# Side-chain replacements in a minibinder for a DUF2384 domain-containing protein

A binder for this DUF2384 domain-containing protein faces a surface where aliphatic and aromatic side chains lie close to charged ones. The chemical problem is to cover that mixed surface while compensating any polar groups that lose their water.

Target sequence: MILANNPPAVVMKAFTWAYEELGLTSTEAAQILGISERGLRETALVGFEVASVESELQISFIKMYHLLYAMSDGDNDALLDWFNHYNPHLDVVPKQACTNLPGICYVSDYLQSLQSEPATPVPSMVTNSPLEQNEPEMVAR

Starting minibinder, 91 residues: MSVKEWLREAVKKMEELLEKGEKEKMWSLADSITDKIKELIESGELSKEDQYLLRGALGLMAEAYAKSAIGDPQWKEIVKAVLNLIKKALQ

In silico complex, binder last:
């Protein structure tokens, strides 16, 4: 009896695990993917096509979770505290930012910078006088 | 067969599939491994340390899949790390 399995739903299952570990509801997770909660349930065992918008969102979210998990050294309480509290470096509550792809990437980029160390050379502008750093800053969007 | 025994055998099979380059079969097995890991963690049988290892394995497995889908060769080393984490949690 050779039965072909459905395509691997590894991404869907990892996404589900990640959002449950971060304390999100299925409604919140569906909002991240831009679908209804019913739509999320109907795809739970099948997943989304590789390279779809939904798959990209899931992979980005899982990556964010992995970075946070690594930063927290597996301490689930610390992980939840960080995710649910206002972060002055990000100027947001990370959970609230992680409701769409730009927000997920924003949080991921921050977490990734912590793991790479802030060794990124900072003056992206160059060379001139130190007084030439007059960029108007947008506050949070 | 217990979930732990199933996982031990699945890890051996994954190592074989990875070595043979049978990528489609490997990812199909990874899907089943993900289900079993979730079942084992939810059983409440694991120490906090072993749960930590298995949660890391789930995240790395998904990252490996994503890298494989875009042709990033790091996926293979990540899968090996996943399997090592699972083996360590099952000792």
């Amino acid at each position: 009896m050779i039965l072909a399995n459905n395509p691997p739903a590894v991404v869907m299952k990892a996404f589900t695990w990640a959002y449950e570990e971060l304390g999100l509801t299925s409604t919140e997770a569906a909002q991240i993917l831009g679908i209804s909660e019913r739509g999320l349930r109907e795809t739970a065992l099948v997943g989304f096509e590789v390279a779809s918008v939904e798959s990209e969102l899931q992979i980005s979210f899982i990556k964010m979770y992995h970075l946070l998990y690594a930063m927290s050294d597996g301490d689930n309480d610390a992980l939840l505290d960080w995710f649910n509290h206002y972060n002055p470096h990000l100027d947001v509550v990370p959970k609230q930012a992680c409701t769409n792809l730009p927000g997920i990437c924003y949080v991921s980029d921050y977490l990734q910078s912590l793991q790479s160390e802030p060794a990124t050379p900072v003056p992206s502008m160059v060379t001139n006088s130190p007084l030439e750093q007059n960029e108007p800053e947008m506050v949070a969007r | 067969m217990s979930v732990k025994e199933w996982l031990r055998e699945a890890v051996k099979k994954m190592e074989e599939l990875l070595e043979k380059g049978e990528k489609e079969k490997m990812w199909s097995l990874a899907d089943s491994i993900t289900d079993k890991i979730k079942e084992l963690i939810e059983s409440g049988e694991l120490s906090k340390e072993d749960q930590y290892l298995l949660r890391g394995a789930l995240g790395l497995m998904a990252e490996a899949y994503a890298k494989s889908a875009i042709g990033d060769p790091q996926w293979k080393e990540i899968v090996k790390a996943v399997l090592n984490l699972i083996k360590k949690a099952l000792q």

The binder uses its second and third helices to meet a site that includes target Val10, Lys13, Trp17, Ile62 and Tyr69. All structures and binding outcomes here are computed predictions, and none comes from an experiment. Each variant is made from, and compared with, the best design so far, called the template.

## p.Asp31Ser and p.Leu58Lys

Q: What happens with serine at binder position 31 in helix 2 and lysine at 58 in helix 3?

A: Predicted affinity is lower. In the template, Asp31 forms a salt bridge with target Lys13, and Leu58 rests against target Trp17. The variant has no reliable pose, so the cause could be the missing negative charge, the lost hydrophobic side chain or both.

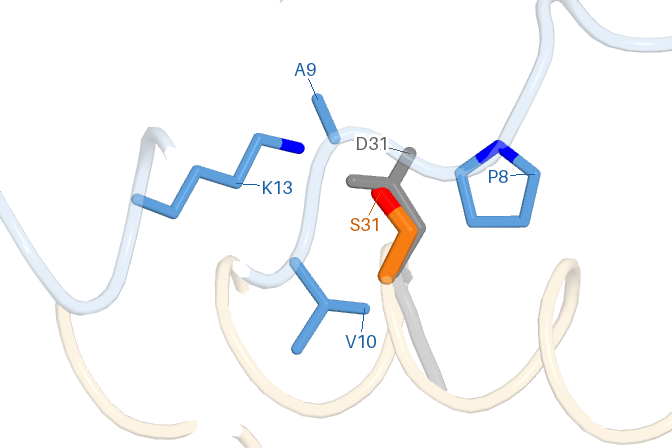
The p.Asp31Ser replacement is overlaid on the template pose, with the old side chain gray, the new one orange, and target Pro8, Ala9, Val10 and Lys13 blue. These views use one predicted model apiece and draw its polar contacts as dashes; the text goes by what most predictions agree on, which may be fewer bonds.

## p.Asp35Lys

Q: What does reversing the charge at binder position 35 in helix 2 do?

A: The variant is predicted to bind more weakly. Asp35 lies against target Lys13 and pairs with its charge. Lysine would plausibly turn that attraction into repulsion, although its placement is uncertain.

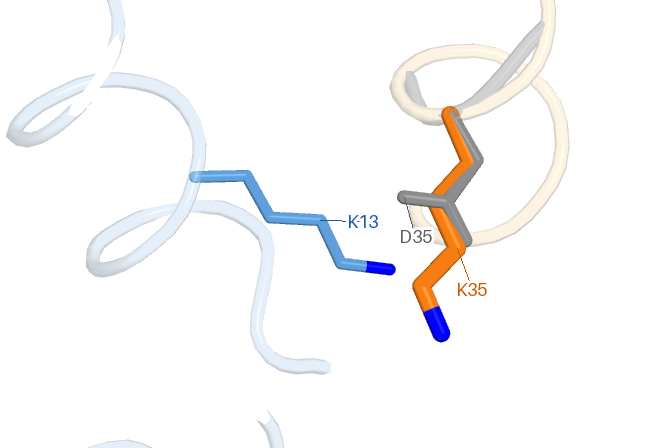
An overlay on the template pose shows p.Asp35Lys beside target Lys13.

## p.Ser28Thr and p.Gly59Asp

Q: How does the binder fare with threonine at 28 in helix 2 and aspartate at 59 in helix 3?

A: Predicted binding is weaker. Ser28 has no consistent target contact, while Gly59 just grazes target Ile62. A carboxylate beside that hydrophobic residue may be costly to bury, but paired replacements and an unresolved pose leave the cause open.

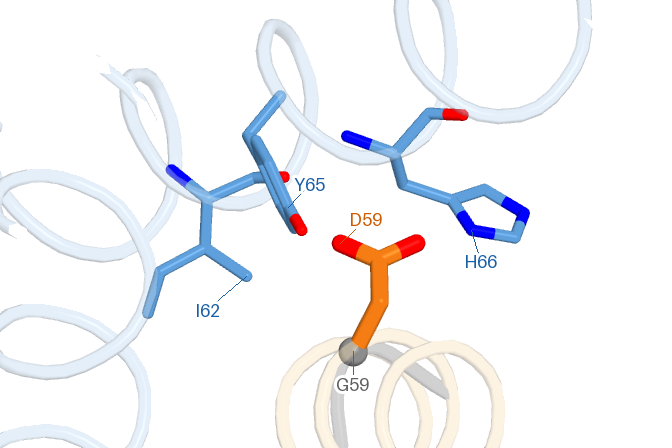
Here p.Gly59Asp is laid onto the template pose near target Ile62, Tyr65 and His66.

## p.Ala30Ile and p.Asp31Trp

Q: What if neighboring binder positions 30 and 31 in helix 2 become isoleucine and tryptophan?

A: The result is a predicted loss. Ala30 only brushes target Val10, and the new side chains cannot be placed with confidence. Both variants that remove Asp31 fare worse, which suggests that its salt bridge to target Lys13 matters, though neither isolates it.

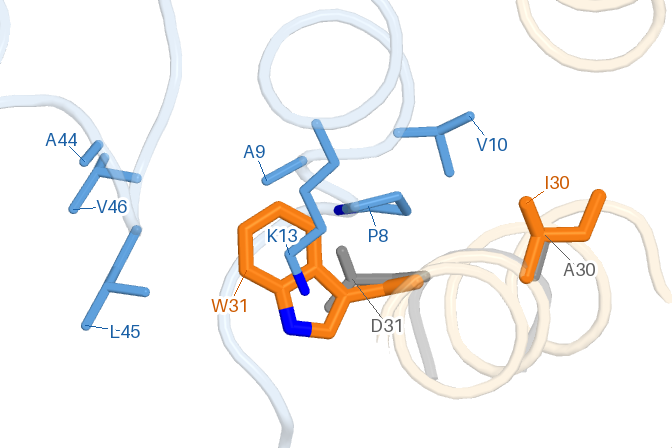
Both p.Asp31Trp and p.Ala30Ile are superimposed on the template pose, near target Pro8, Val10, Lys13 and Leu45.

## p.Ile41Phe and p.Ala69Ile

Q: What comes of enlarging binder Ile41 in helix 2 to phenylalanine and Ala69 in helix 3 to isoleucine?

A: Predicted affinity is about the same, and the template stays. Ile41 contacts target Trp17, and Ala69 contacts target Val50. Both replacements preserve hydrophobic character, which may explain the tolerance, but no dependable pose supports this.

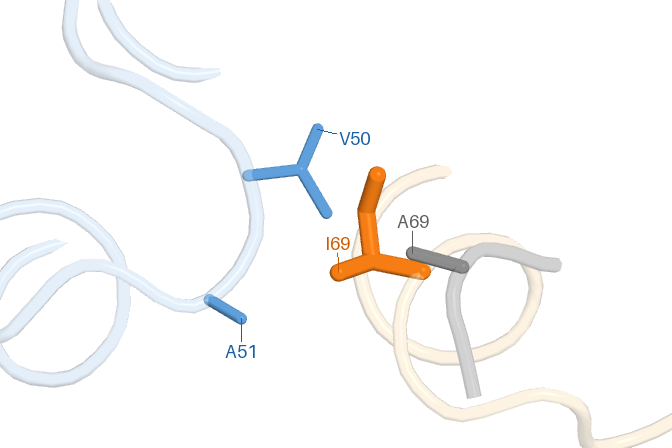
Mapped onto the template pose, p.Ala69Ile appears with target Val50 and Ala51.

## p.Ala62Ile

Q: How does isoleucine compare with alanine at binder position 62 in helix 3?

A: Predicted affinity decreases. The alanine methyl group already sits against target Ile62, so a branched side chain may crowd the interface. The variant's own contacts are uncertain.

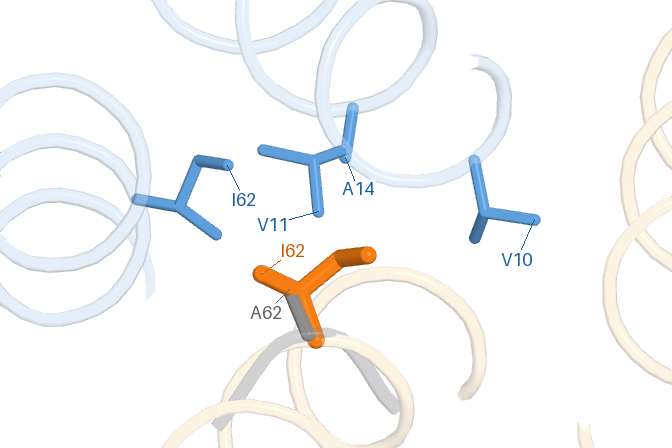
This close-up shows p.Ala62Ile with target Val10, Val11, Ala14 and Ile62.

## p.Tyr65Arg

Q: What follows when arginine replaces binder Tyr65 in helix 3?

A: Predicted binding is weaker. The tyrosine lies against target Val11 and Val50, a nonpolar patch that probably suits a ring better than a charged group. Where the arginine would settle is unclear.

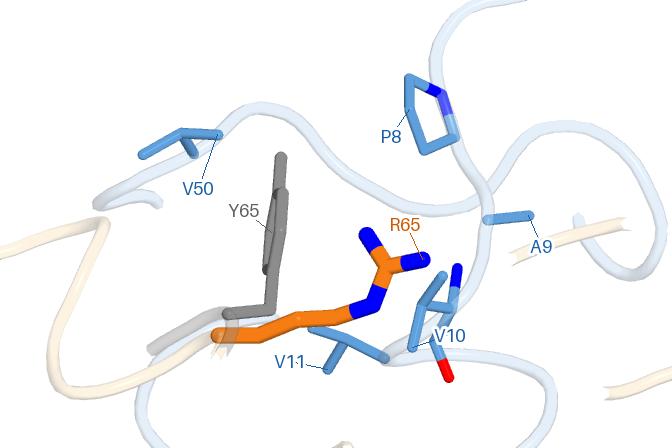
The template pose frames an overlay of p.Tyr65Arg near target Pro8, Val11 and Val50.

## p.Gln51Arg

Q: What is the effect of arginine at binder position 51 in helix 3?

A: There is a predicted loss of affinity. Gln51 makes no persistent target contact in this template, and the variant lacks a trustworthy pose, so contacts do not explain the result.

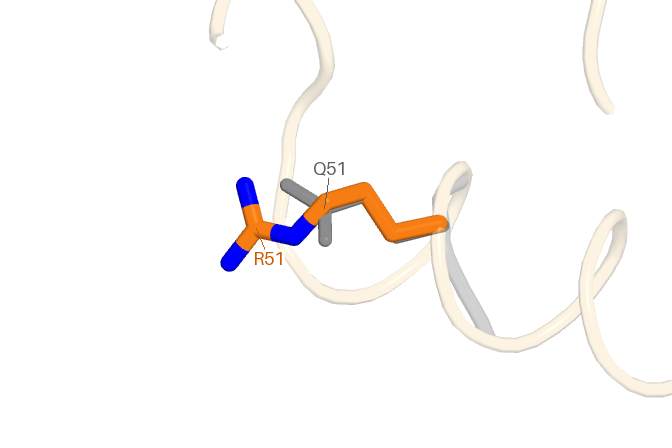
Overlaid on the template pose, p.Gln51Arg has no target residue near enough to draw.

## p.Asp35Trp and p.Ala66Leu

Q: How does the binder respond to tryptophan at 35 in helix 2 and leucine at 66 in helix 3?

A: Predicted affinity is lower, and the starting design remains the template. Tryptophan cannot reproduce the salt bridge from Asp35 to target Lys13, and leucine adds bulk where Ala66 meets target Ile59. The pose is unresolved, but a need for the acidic side chain would also fit p.Asp35Lys.

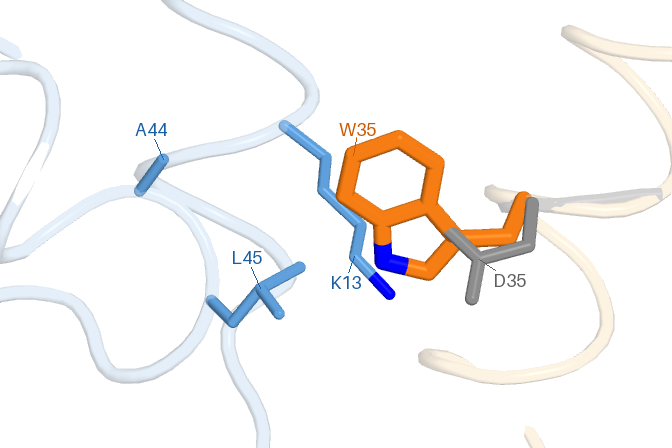
Set onto the template pose, p.Asp35Trp is shown with target Lys13, Ala44 and Leu45.

## p.Lys38Ile

Q: What happens when binder Lys38 in helix 2 becomes isoleucine?

A: Predicted affinity is much higher, and this variant becomes the template. Both side chains press against target Trp17. Isoleucine probably offers the indole ring a firmer nonpolar surface, and it also removes a positive charge from the vicinity of target Lys13.

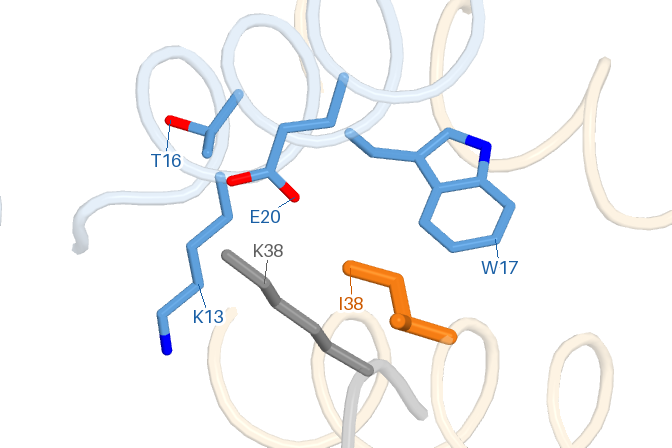
Target Lys13, Thr16, Trp17 and Glu20 are drawn around p.Lys38Ile.

## p.Arg55Gly

Q: What does reducing binder Arg55 in helix 3 to glycine do?

A: It brings a large predicted gain and is carried forward. Arg55 lies against target Trp17 and Tyr69, forms a salt bridge with target Glu21, and hydrogen-bonds to target Tyr65 and Tyr69. Glycine merely skims target Trp17 and His66.

The binder shifts, however: its Ile38 now reaches target Lys13 and its Gln51 meets target Tyr69, although its Glu42 approaches the similarly charged target Glu20. The long arginine may have been holding the helices away from a better overall fit, despite its own favorable contacts.

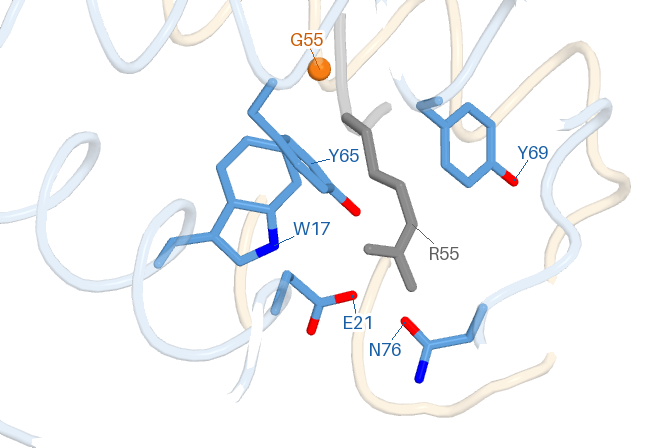
The view of p.Arg55Gly includes target Trp17, Glu21, Tyr65 and Tyr69.

## p.Leu60Val

Q: How does valine compare with leucine at binder position 60 in helix 3?

A: The variant is predicted to bind more weakly. The pose shifts, but neither residue steadily touches the target, so direct contacts offer no explanation. Valine's lower preference for helices is one possibility.

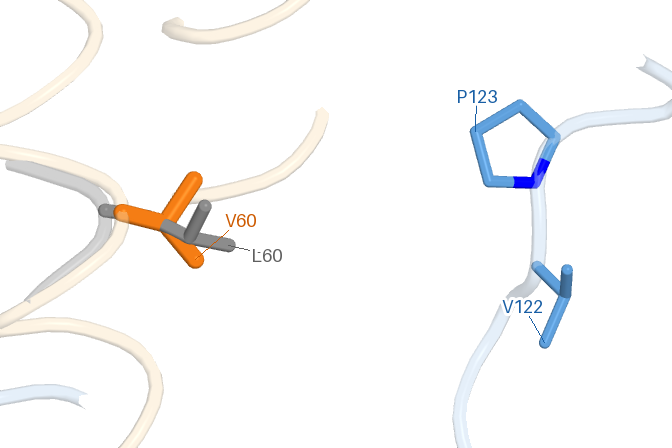
Target Val122 and Pro123 accompany p.Leu60Val in this view.

## p.Lys67Trp

Q: What if binder Lys67 in helix 3 becomes tryptophan?

A: Predicted affinity decreases sharply. Neither side chain holds a target contact. The binder moves and its Trp27 meets target Pro7, so the replacement may favor a poorer arrangement, but the contacts do not account for so large an effect.

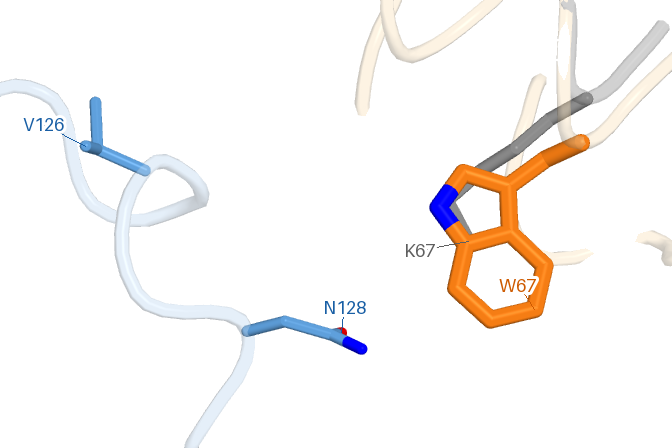
The p.Lys67Trp replacement is pictured with target Val126 and Asn128.

## p.Glu42Arg and p.Gly59Tyr

Q: How does the binder fare with arginine at 42 in helix 2 and tyrosine at 59 in helix 3?

A: It is predicted to bind far more tightly, and both replacements enter the template. Glu42 sits near the like charges of target Glu20 and Glu21, whereas Arg42 forms salt bridges with them. Gly59 hardly reaches target Ile62, whereas Tyr59 rests on target Ile62 and Lys63.

The pose shifts, and binder Glu63 loses its salt bridge to target Lys63. Better charge matching and fuller packing probably outweigh that, though their shares cannot be separated. Since tyrosine fits at 59, any earlier penalty from aspartate there more likely reflects charge than size.

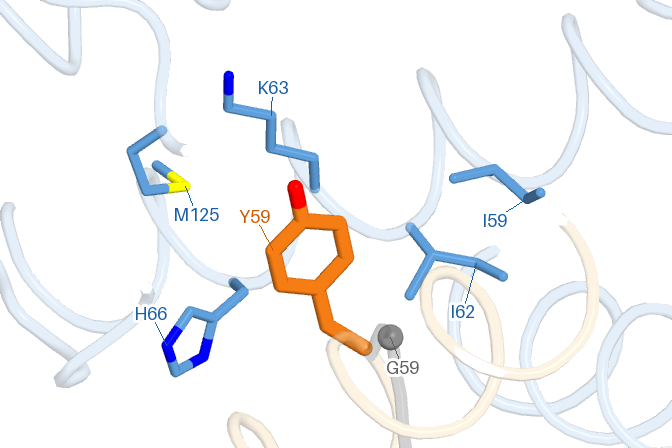
This close-up places p.Gly59Tyr among target Ile59, Ile62, Lys63, His66 and Met125.

## p.Leu58His

Q: What is the effect of histidine at binder position 58 in helix 3?

A: Predicted binding is weaker. Histidine keeps leucine's contact with target Trp17 and adds target Ala14, while binder Asp31 settles against target Lys13. Burying a polar ring may cost more than these contacts return, consistent with the earlier variant containing Lys58.

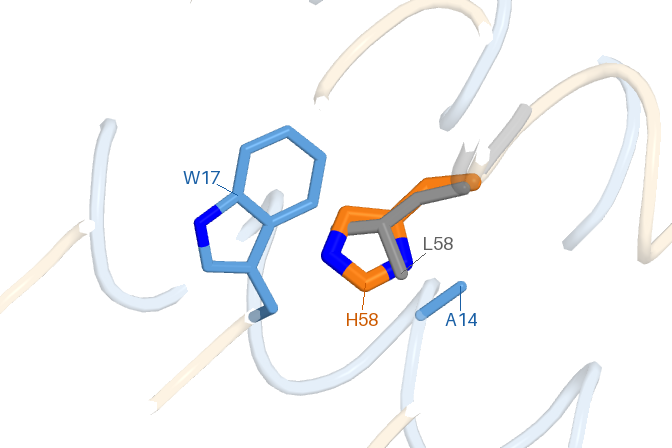
Target Ala14 and Trp17 are shown beside p.Leu58His.

## p.Ile41Tyr

Q: What follows when tyrosine replaces binder Ile41 in helix 2?

A: Predicted affinity is essentially unchanged, so isoleucine stays. Tyrosine still touches target Trp17, reaches target Glu21 and hydrogen-bonds to target Tyr65. Binder Gln51 trades packing against target Tyr69 for a hydrogen bond. The new bonds may only repay those given up with water.

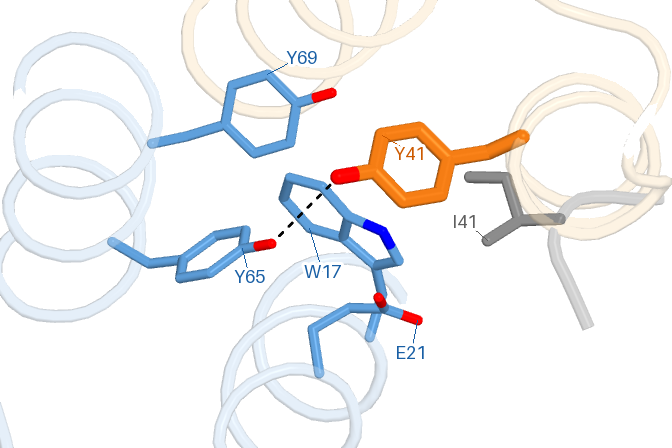
Here p.Ile41Tyr appears with target Trp17, Glu21, Tyr65 and Tyr69.

## p.Tyr52His and p.Ile70Leu

Q: What do histidine at 52 and leucine at 70 do in the binder's third helix?

A: Predicted binding holds about level, and neither is kept. Like Tyr52, histidine contacts target His66, Tyr69 and Ala70, but it lacks the hydrogen bond to the backbone of target Ala119. Leu70 rests on target Val50, whereas Ile70 only grazes target Ala51, and binder Gln51 gains a hydrogen bond to target Tyr69. These changes may cancel.

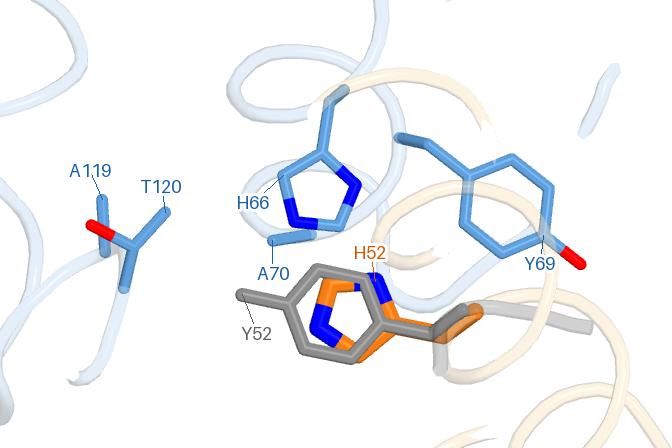
The p.Tyr52His replacement is drawn with target His66, Tyr69, Ala70 and Ala119.

## p.Tyr52Lys and p.Met61Tyr

Q: What about lysine at 52 and tyrosine at 61 in the same binder helix?

A: Predicted affinity is much the same, and the template is retained. Lys52 keeps contact with target Tyr69 and Ala70 but gives up target His66 and Ala119. Tyr61 only brushes target Val10, which Met61 covers. The thinner contacts do not explain the even outcome.

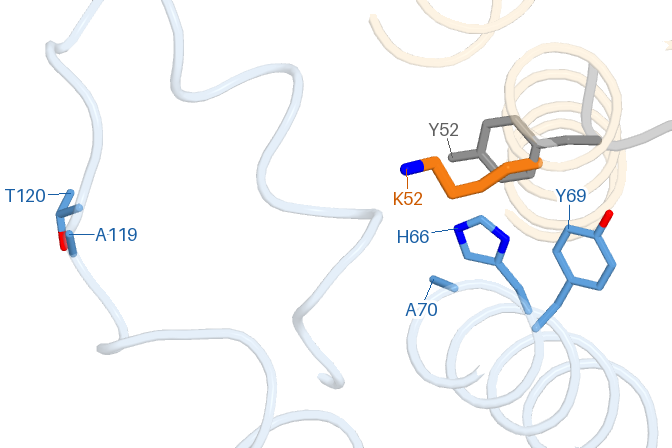
Target His66, Tyr69, Ala70 and Ala119 are shown around p.Tyr52Lys.

## The resulting design

The best design overall carries p.Lys38Ile, p.Glu42Arg, p.Arg55Gly and p.Gly59Tyr, and its predicted binding is far stronger than that of the starting design.

Final sequence: MSVKEWLREAVKKMEELLEKGEKEKMWSLADSITDKIIELIRSGELSKEDQYLLGGALYLMAEAYAKSAIGDPQWKEIVKAVLNLIKKALQ

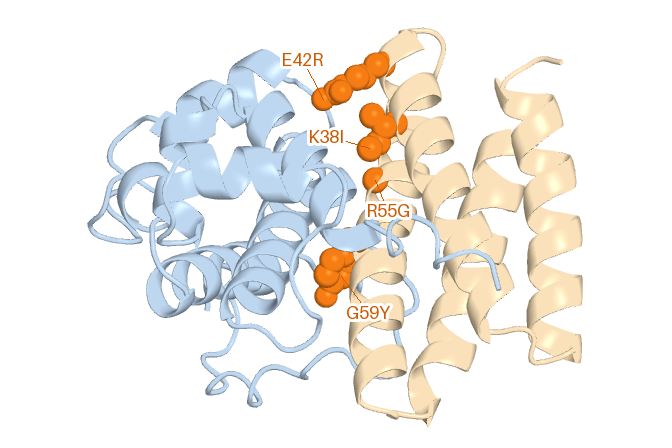
The whole final complex shows the target in pale blue and the binder in pale orange, with side chains that differ from the start as orange spheres.

## What this target wants from a binder

The predictions favor nonpolar side chains around target Trp17, supplied by binder Ile38, Ile41 and Leu58. They also favor complementary charges on either side: binder Asp31 and Asp35 for target Lys13, and binder Arg42 for target Glu20 and Glu21.

Along helix 3, the preferred size depends on position. Glycine suits binder position 55 and alanine suits 62, while Tyr59, introduced together with Arg42, covers target Ile62 and Lys63. Binder Tyr65 supplies a ring against target Pro8 and Val50. Binder positions 41, 52, 61, 69 and 70 accept the alternatives tried, mostly in pairs, with little predicted change.

The predictions argue against removing the binder's acids near target Lys13, putting polar side chains at 58, adding bulk at 62, or placing charge at 38, 65 and possibly 59. Binder positions without steady target contacts also need care, since p.Gln51Arg, p.Leu60Val and especially p.Lys67Trp each lower predicted affinity in their templates.